Biochemist: The target is a colicin immunity domain-containing protein from Pseudomonas: MSEVVLSYVALIESYLCGKYTLNKFVEMFFCQFKNESRVLPEDVYLVLDELFGNLDAFTENEDLLRDDSDYYLSAKQVDHCIRRAFESLEKYIVC

The starting nanobody, numbered sequentially, is: QVQLQESGGGLVQPGGSLRLSCAASGTDVDENGMGWYRQAPGKERELVASIRGYRSLKYAESVEGRFTISRDNVKNTLYLQMNSLKPEDTAMYYCRDRKDSSWGQGTQVTVSS

Predicted starting complex, target first:
């Protein structure tokens, strides 16, 4: 159980520490979460799925950010989403 | 290529219900975020409802509690169930796939007594 959570925390830490760019993090997160076959606690799944949906709404296209701001998220907004997800997941790490 | 076909619009009395369908081909409805938009004459297109990730839903304040977005992976179709319809819901309704920025032709909903 904590193994799967630790793997997502480690992935997020790679972004937070600067090892991954935002775009690389999104790519790696999508690959891991879309192919996730391990059992997740429901509340962990909901945190990850919310992050997944927010990353999917991320765009660098300024026209979309302007014209459809109710749906799309900027890099700054997505950075905030990643940090909130990290805080939520830290609760599940066993010392 | 992604193709989206809206249907299910029509003329309905206030308080009535309609279910809109968005049949997708060239993409799976559960692969990317999708949404329903509407555009009334003389107004800008607005997001009405969206589904992101696998289970994350969002609604415009004006339709919350009355509209429900859903998808059927077997039929590869996105739905919008519209209840308690009001004249101000009159608009052309469109579905959109997040990845391709494509617009369908839309389906007209007219709420009039």
């Amino acid at each position: 159980m904590s193994e799967v959570v630790l793997s997502y925390v480690a992935l997020i830490e790679s972004y937070l520490c600067g090892k991954y760019t935002l775009n690389k993090f999104v790519e790696m997160f999508f690959c891991q979460f879309k192919n996730e076959s391990r059992v997740l606690p429901e509340d962990v799944y909901l945190v990850l799925d919310e992050l997944f949906g927010n990353l999917d709404a991320f765009t660098e296209n300024e026209d979309l950010l302007r014209d459809d701001s109710d749906y799309y998220l900027s890099a700054k907004q997505v950075d905030h989403c990643i940090r909130r997800a990290f805080e939520s997941l830290e609760k599940y790490i066993v010392c | 290529q992604v193709q989206l076909q809206e249907s299910g619009g029509g003329l309905v009395q206030p308080g009535g219900s309609l279910r809109l369908s968005c049949a997708a081909s060239g993409t799976d409805v559960d692969e990317n975020g999708m949404g329903w938009y509407r555009q009334a004459p003389g107004k800008e297109r607005e997001l009405v409802a969206s589904i992101r990730g696998y289970r994350s839903l969002k609604y415009a304040e004006s339709v919350e509690g009355r509209f429900t977005i859903s998808r059927d992976n077997v039929k590869n179709t996105l739905y919008l169930q519209m209840n308690s319809l009001k004249p101000e819901d009159t608009a052309m309704y469109y579905c959109r796939d997040r990845k391709d920025s494509s617009w369908g032709q839309g389906t007209q909903v007219t709420v009039s007594s």

Structural biologist: The structures and binding effects are all computed rather than measured, and may be mistaken.

Biochemist: What does R52K do in the nanobody's CDR2?

Structural biologist: Predicted binding is essentially unchanged, so the starting design remains the template. Lysine keeps arginine's packing against target G53, A57 and Y71 and its hydrogen bond to the Y71 backbone, losing the one to N54. Either long, basic side chain seems to fit.

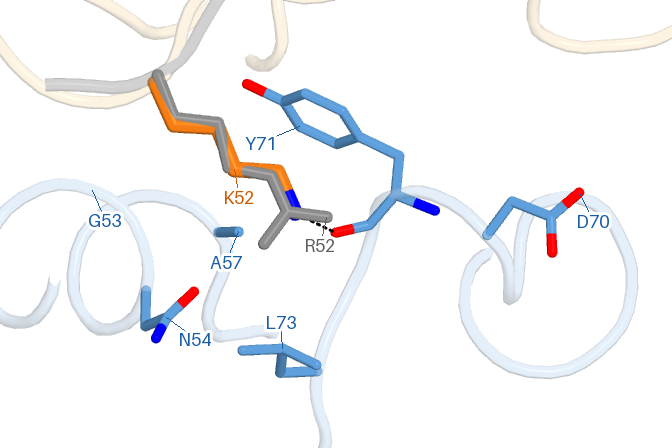
R52K near target G53, N54, A57 and Y71, with the old side chain gray, the new one orange and target residues blue. In every panel, a dashed line is a polar contact in that particular model; the description keeps to bonds found in a majority of the models.

Biochemist: And N32Y+G53H+R98M?

Structural biologist: Predicted binding is greatly reduced, with no reliable pose. In the template, CDR3's R98 hydrogen-bonds to the backbone of target D56 and F58, which methionine's side chain cannot do. The other edits add bulk near the target, so any could be responsible.

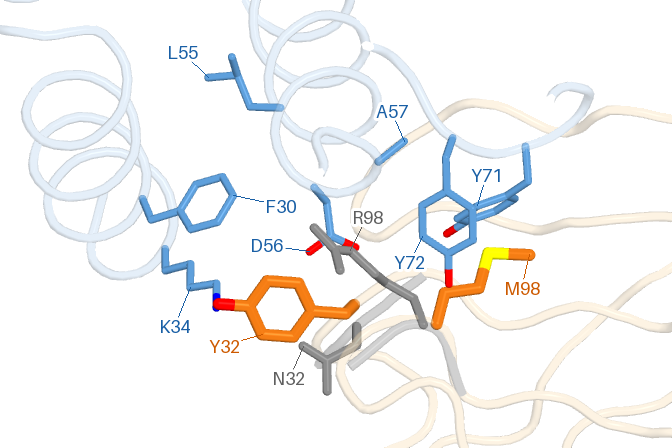
R98M and N32Y overlaid on the template's pose, near target K34, D56 and Y71.

Biochemist: What about G53R alone?

Structural biologist: The predicted effect is strongly negative, and the complex becomes uncertain. This CDR2 glycine just grazes target D49, F52 and G53. Probably a side chain has no room there, or the loop needs glycine's flexibility.

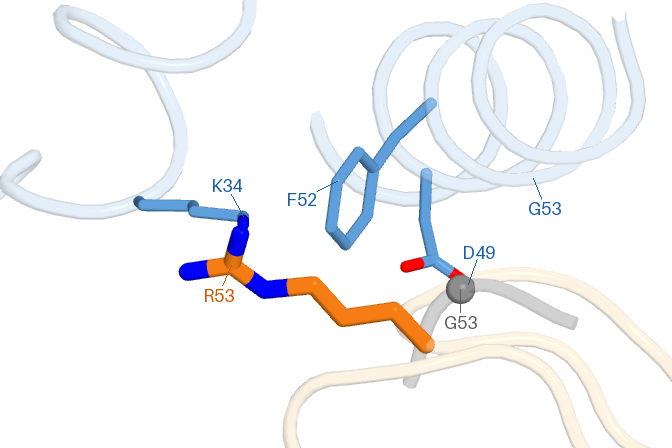
G53R overlaid on the template's pose, near target D49, F52 and G53.

Biochemist: How does R52A+G53A fare?

Structural biologist: Predicted binding is sharply reduced, without a dependable pose. Alanine cannot reproduce R52's reach to target N54 and Y71, but the glycine is replaced too, so the causes are inseparable.

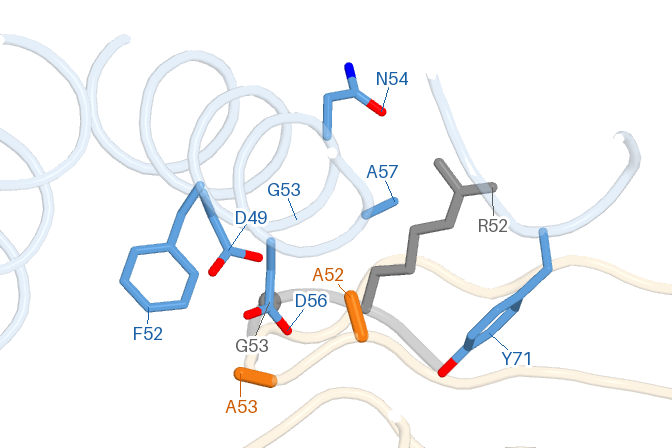
R52A and G53A near target F52, N54 and Y71.

Biochemist: And R98L+K99Y in CDR3?

Structural biologist: The predicted effect is strongly negative, leaving the docking unresolved. K99 has no stable target contact, whereas R98 packs against target D56 and Y71 and donates hydrogen bonds. Losing arginine is the likelier cause, though it isn't isolated.

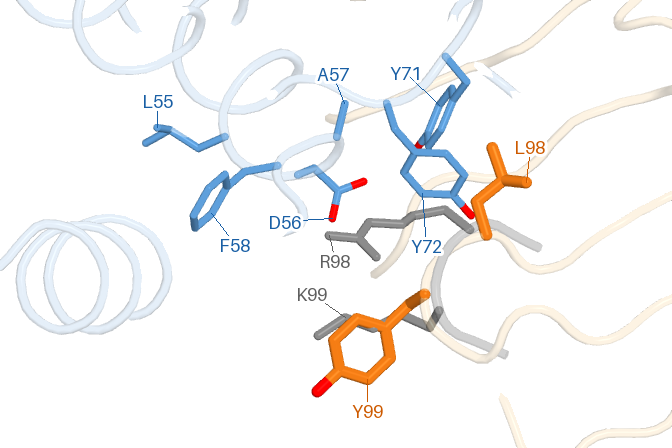
R98L and K99Y near target D56, F58 and Y71.

Biochemist: What happens with N32H+S101L?

Structural biologist: Predicted binding is improved, and this mutant becomes the template. In CDR1, asparagine only brushed target D56, while histidine packs against it and forms a hydrogen bond. In CDR3, leucine gives position 101 a hydrophobic partner, target L64, where serine had no steady contact. Either or both could help.

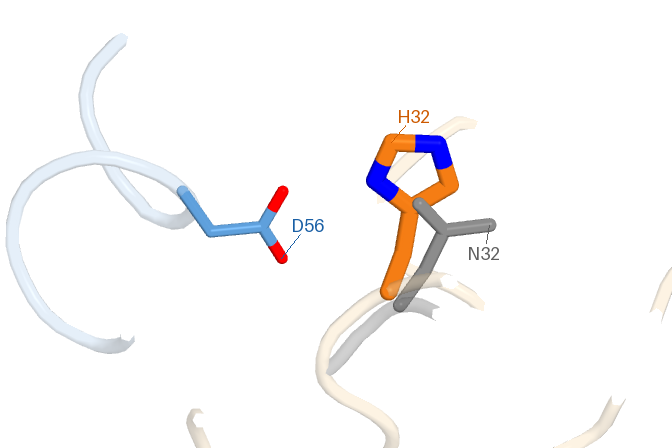
N32H beside target D56.

Biochemist: Then H32N+S56I+L101S?

Structural biologist: Predicted binding is greatly reduced, and no pose is trustworthy. This undoes the edits that reach target D56 and L64, leaving the starting design plus S56I. Since the start does dock, the beta-branched isoleucine probably suits CDR2 poorly.

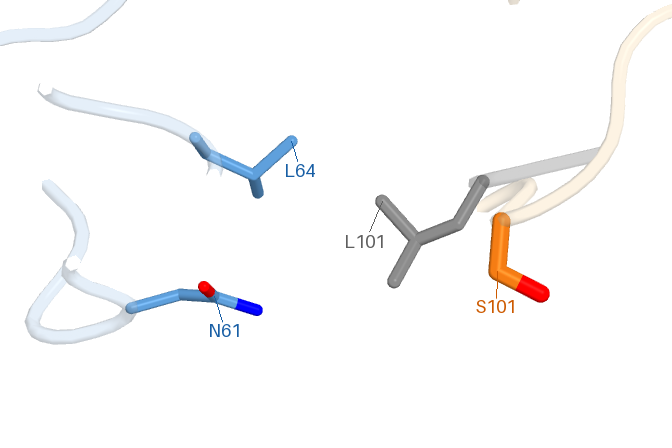
L101S overlaid on the template's pose, near target N61 and L64.

Biochemist: What does R52K do on this template?

Structural biologist: The predicted effect is about neutral, so it isn't kept. Lysine gives up hydrogen bonds to target N54 and the D70 backbone but preserves the packing and the bond to Y71, which apparently suffice.

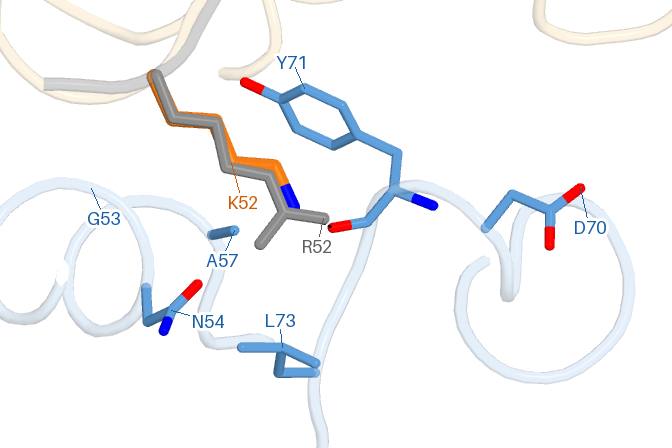
R52K near target N54, D70 and Y71.

Biochemist: And S56L?

Structural biologist: Predicted binding is reduced. Serine lightly touched target D49, and leucine instead rests against target G53. Meanwhile, the nanobody's H32 loses its hold on target D56, and R52 its hydrogen bond to target N54. The added bulk may shift the neighboring loops.

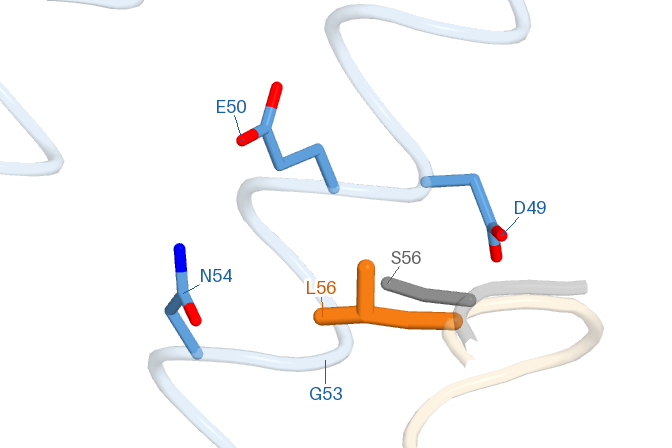
S56L near target D49, G53 and N54.

Biochemist: What about G33P in CDR1?

Structural biologist: The predicted effect is strongly negative, with no credible pose. The glycine's backbone hydrogen-bonds to target D56 and Y71. Proline lacks an amide hydrogen and constrains the backbone, which plausibly disrupts that arrangement.

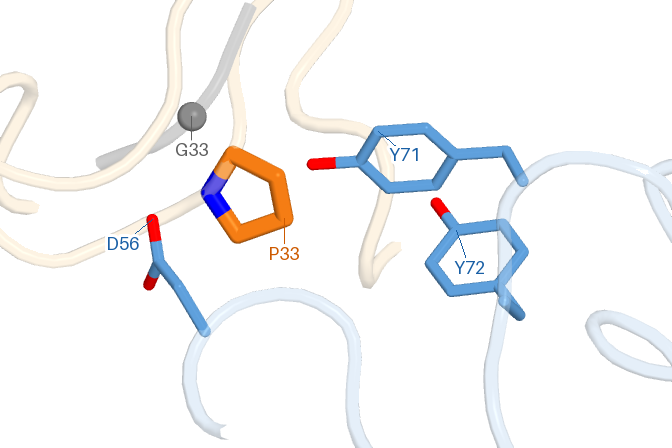
G33P near target D56, Y71 and Y72.

Biochemist: How about E31Y+R52K+S56L?

Structural biologist: Predicted binding is improved, making this the template. Position 31 in CDR1 trades a salt bridge with target K34 for aromatic packing against K34 and F52. K52 hydrogen-bonds to target N54, L56 now lies against target E50, and R98 gains a salt bridge with target D68. Binder H32 loses target D56, and framework Y37 its hydrogen bond to D68. Alone, R52K is neutral and S56L negative in the predictions, so the gain may come from tyrosine or from the combination.

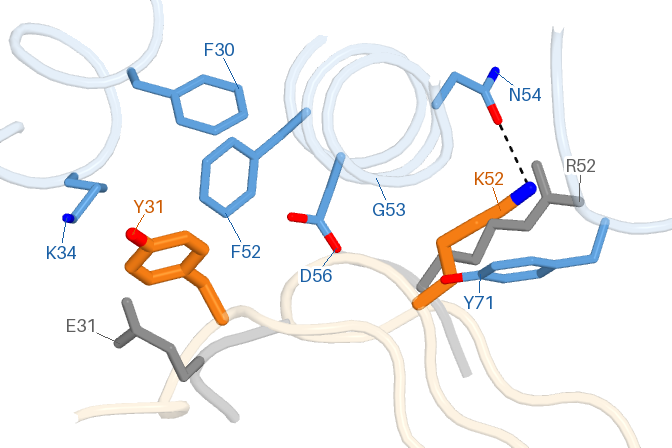
R52K and E31Y near target K34, F52, N54 and Y71.

Biochemist: And D100R in CDR3?

Structural biologist: The predicted effect is positive, and this edit joins the template. Neither residue contacts the target steadily, so the benefit looks indirect. Binder H32 regains target D56 and K99 hydrogen-bonds to the target's F58 backbone, although Y31 slips off target K34. Swapping negative charge for positive may suit this acidic surface.

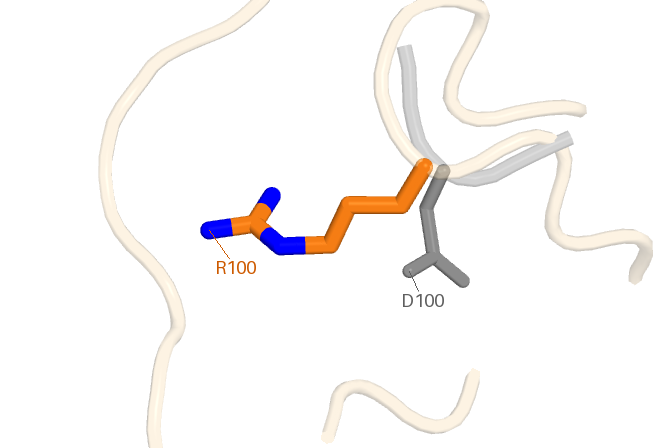
D100R, with no target residue close enough to be drawn.

Biochemist: What comes of G33S+Y54S+R98W?

Structural biologist: Predicted binding is heavily reduced, and the pose is undetermined. Serine cannot match Y54's packing against target F33 and F52, tryptophan cannot form R98's salt bridge with target D68, and G33S may disturb the backbone bond to target D56. Any might contribute.

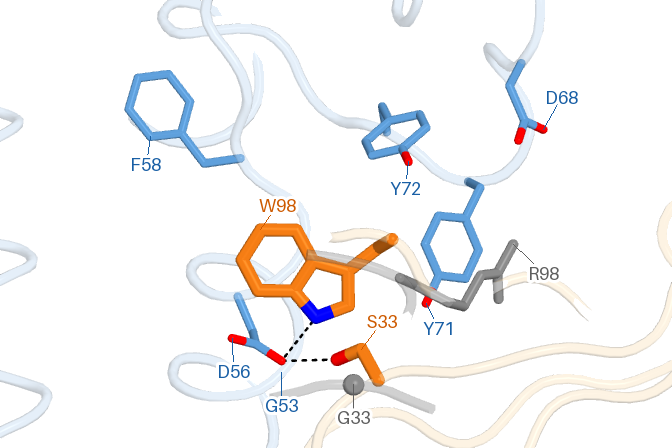
R98W and G33S near target D56, D68 and Y71.

Biochemist: And Y54L+R55I+L101I?

Structural biologist: The predicted effect is strongly negative, although much of the interface persists. L54 still meets target F33 and F52, I55 meets Y45, both retain backbone bonds to D49, and I101 meets L64. The clear loss is R55's salt bridge with target E42, though the aliphatic replacements may also fit less well.

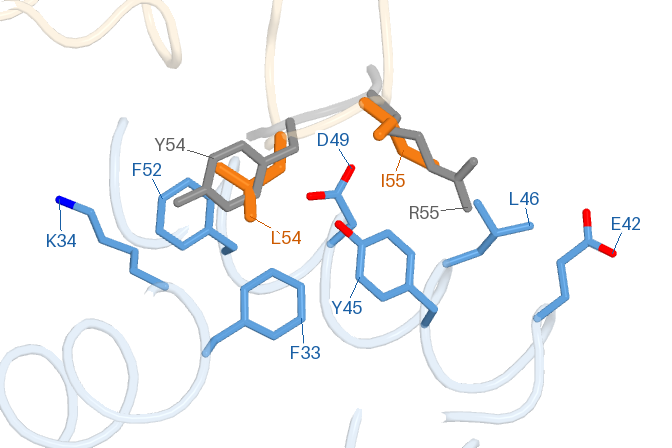
Y54L and R55I near target F33, E42, Y45 and F52.

Biochemist: What does G53W do?

Structural biologist: Predicted binding is greatly reduced, with no convincing pose. Like arginine, tryptophan probably overfills the space by target D49, F52 and G53, or distorts the CDR2 turn.

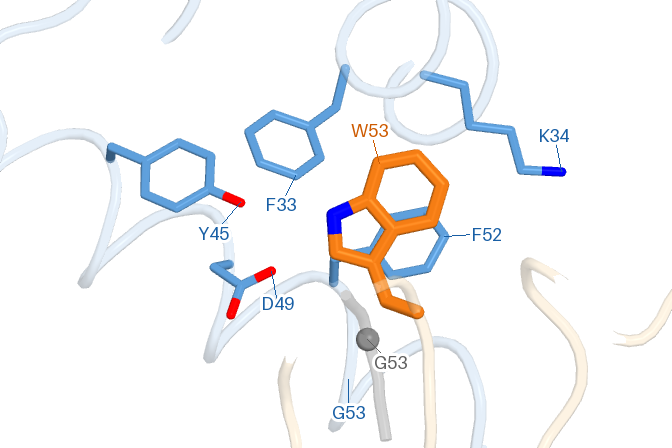
G53W near target D49, F52 and G53.

Biochemist: How does D30F+L101I compare?

Structural biologist: Predicted binding is reduced. In CDR1, D30 forms a salt bridge with target K34, whereas phenylalanine finds no lasting partner. I101 keeps target L64 and adds Y72, while K99 exchanges its bond to target F58 for packing against D56. The lost charge pair is a plausible cause, but isoleucine may contribute.

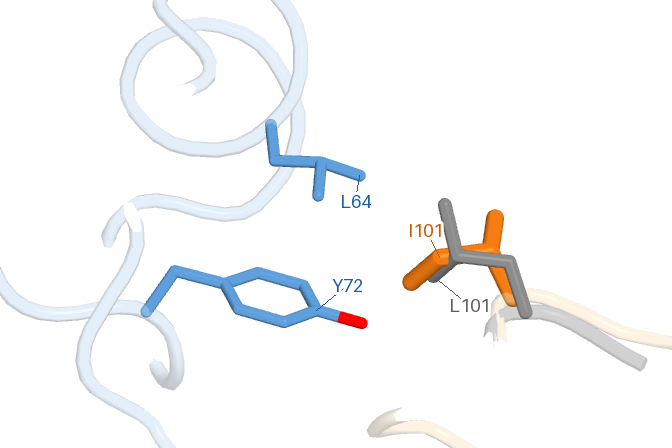
L101I beside target L64 and Y72.

Biochemist: And G53K+R98M+L101K?

Structural biologist: The predicted effect is strongly negative, without a reliable docking. The mutant replaces the sensitive CDR2 glycine, removes the charge paired with target D68, and puts a charge where leucine met target L64. Each is a possible liability.

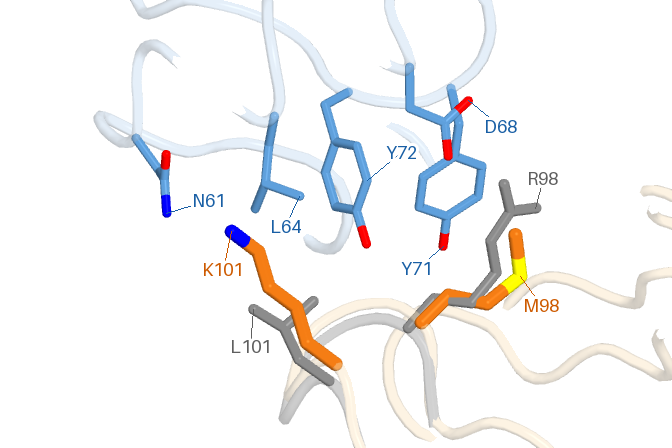
R98M and L101K overlaid on the template's pose, near target L64, D68 and Y71.

Biochemist: What about Y31F+K52G?

Structural biologist: Predicted binding is sharply reduced, and the pose is uncertain. Phenylalanine retains the ring that met target F52, while glycine removes the whole side chain that contacted target G53, N54 and Y71. I suspect K52G, though it isn't tested alone.

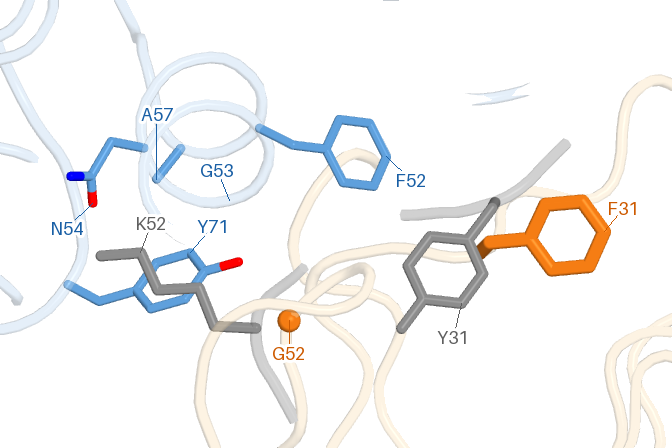
K52G and Y31F overlaid on the template's pose, near target F52, N54 and Y71.

Biochemist: And Y31T?

Structural biologist: Predicted binding is about unchanged, so the template stays. Threonine leaves target F52 but packs against F30 and K34 and hydrogen-bonds to K34. The new contacts seem to compensate, suggesting an aromatic ring is optional here.

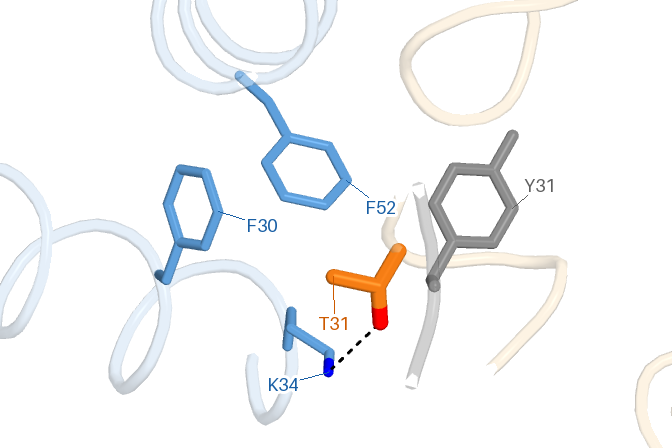
Y31T near target F30, K34 and F52.

Biochemist: Which design is best overall?

Structural biologist: The template carrying E31Y+N32H+R52K+S56L+D100R+S101L, with a confidently modelled interface and predicted binding greatly improved over the start: QVQLQESGGGLVQPGGSLRLSCAASGTDVDYHGMGWYRQAPGKERELVASIKGYRLLKYAESVEGRFTISRDNVKNTLYLQMNSLKPEDTAMYYCRDRKRLSWGQGTQVTVSS

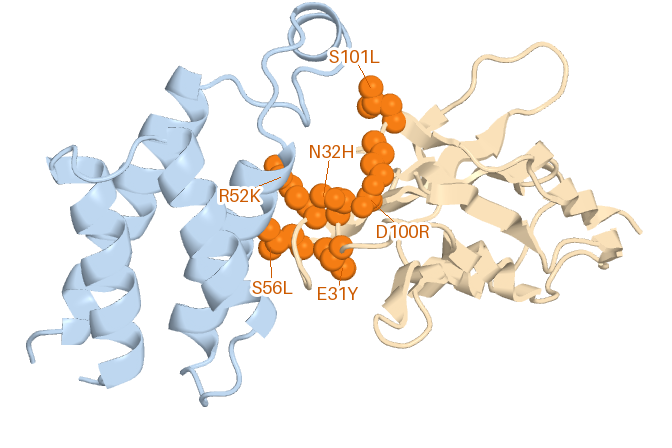
The final complex, with the target pale blue, the nanobody pale orange and side chains differing from the start as orange spheres.

Biochemist: What does this target want from a binder?

Structural biologist: The predictions favor basic residues facing its acidic surface, supported by hydrophobic packing. On the nanobody, that means R55 for target E42, R98 for target D68 and Y71, and lysine or arginine at 52 to lie across target G53 and Y71. Arginine also beats aspartate at 100, without direct contact. The exception is binder D30, which pairs with target K34.

For packing, the favored design sets Y54 against target F33 and F52, L101 against target L64, and H32 against target D56, though these are never varied singly. Position 31 accepts tyrosine or threonine, while leucine at 56 is favored only in combination.

The predictions argue for keeping the nanobody's glycines, avoiding proline at 33 and bulk at 53. They also disfavor isoleucine at 56, and every mutant that shrinks position 52 to alanine or glycine, or removes arginine from 55 or 98, although those all carry other edits too.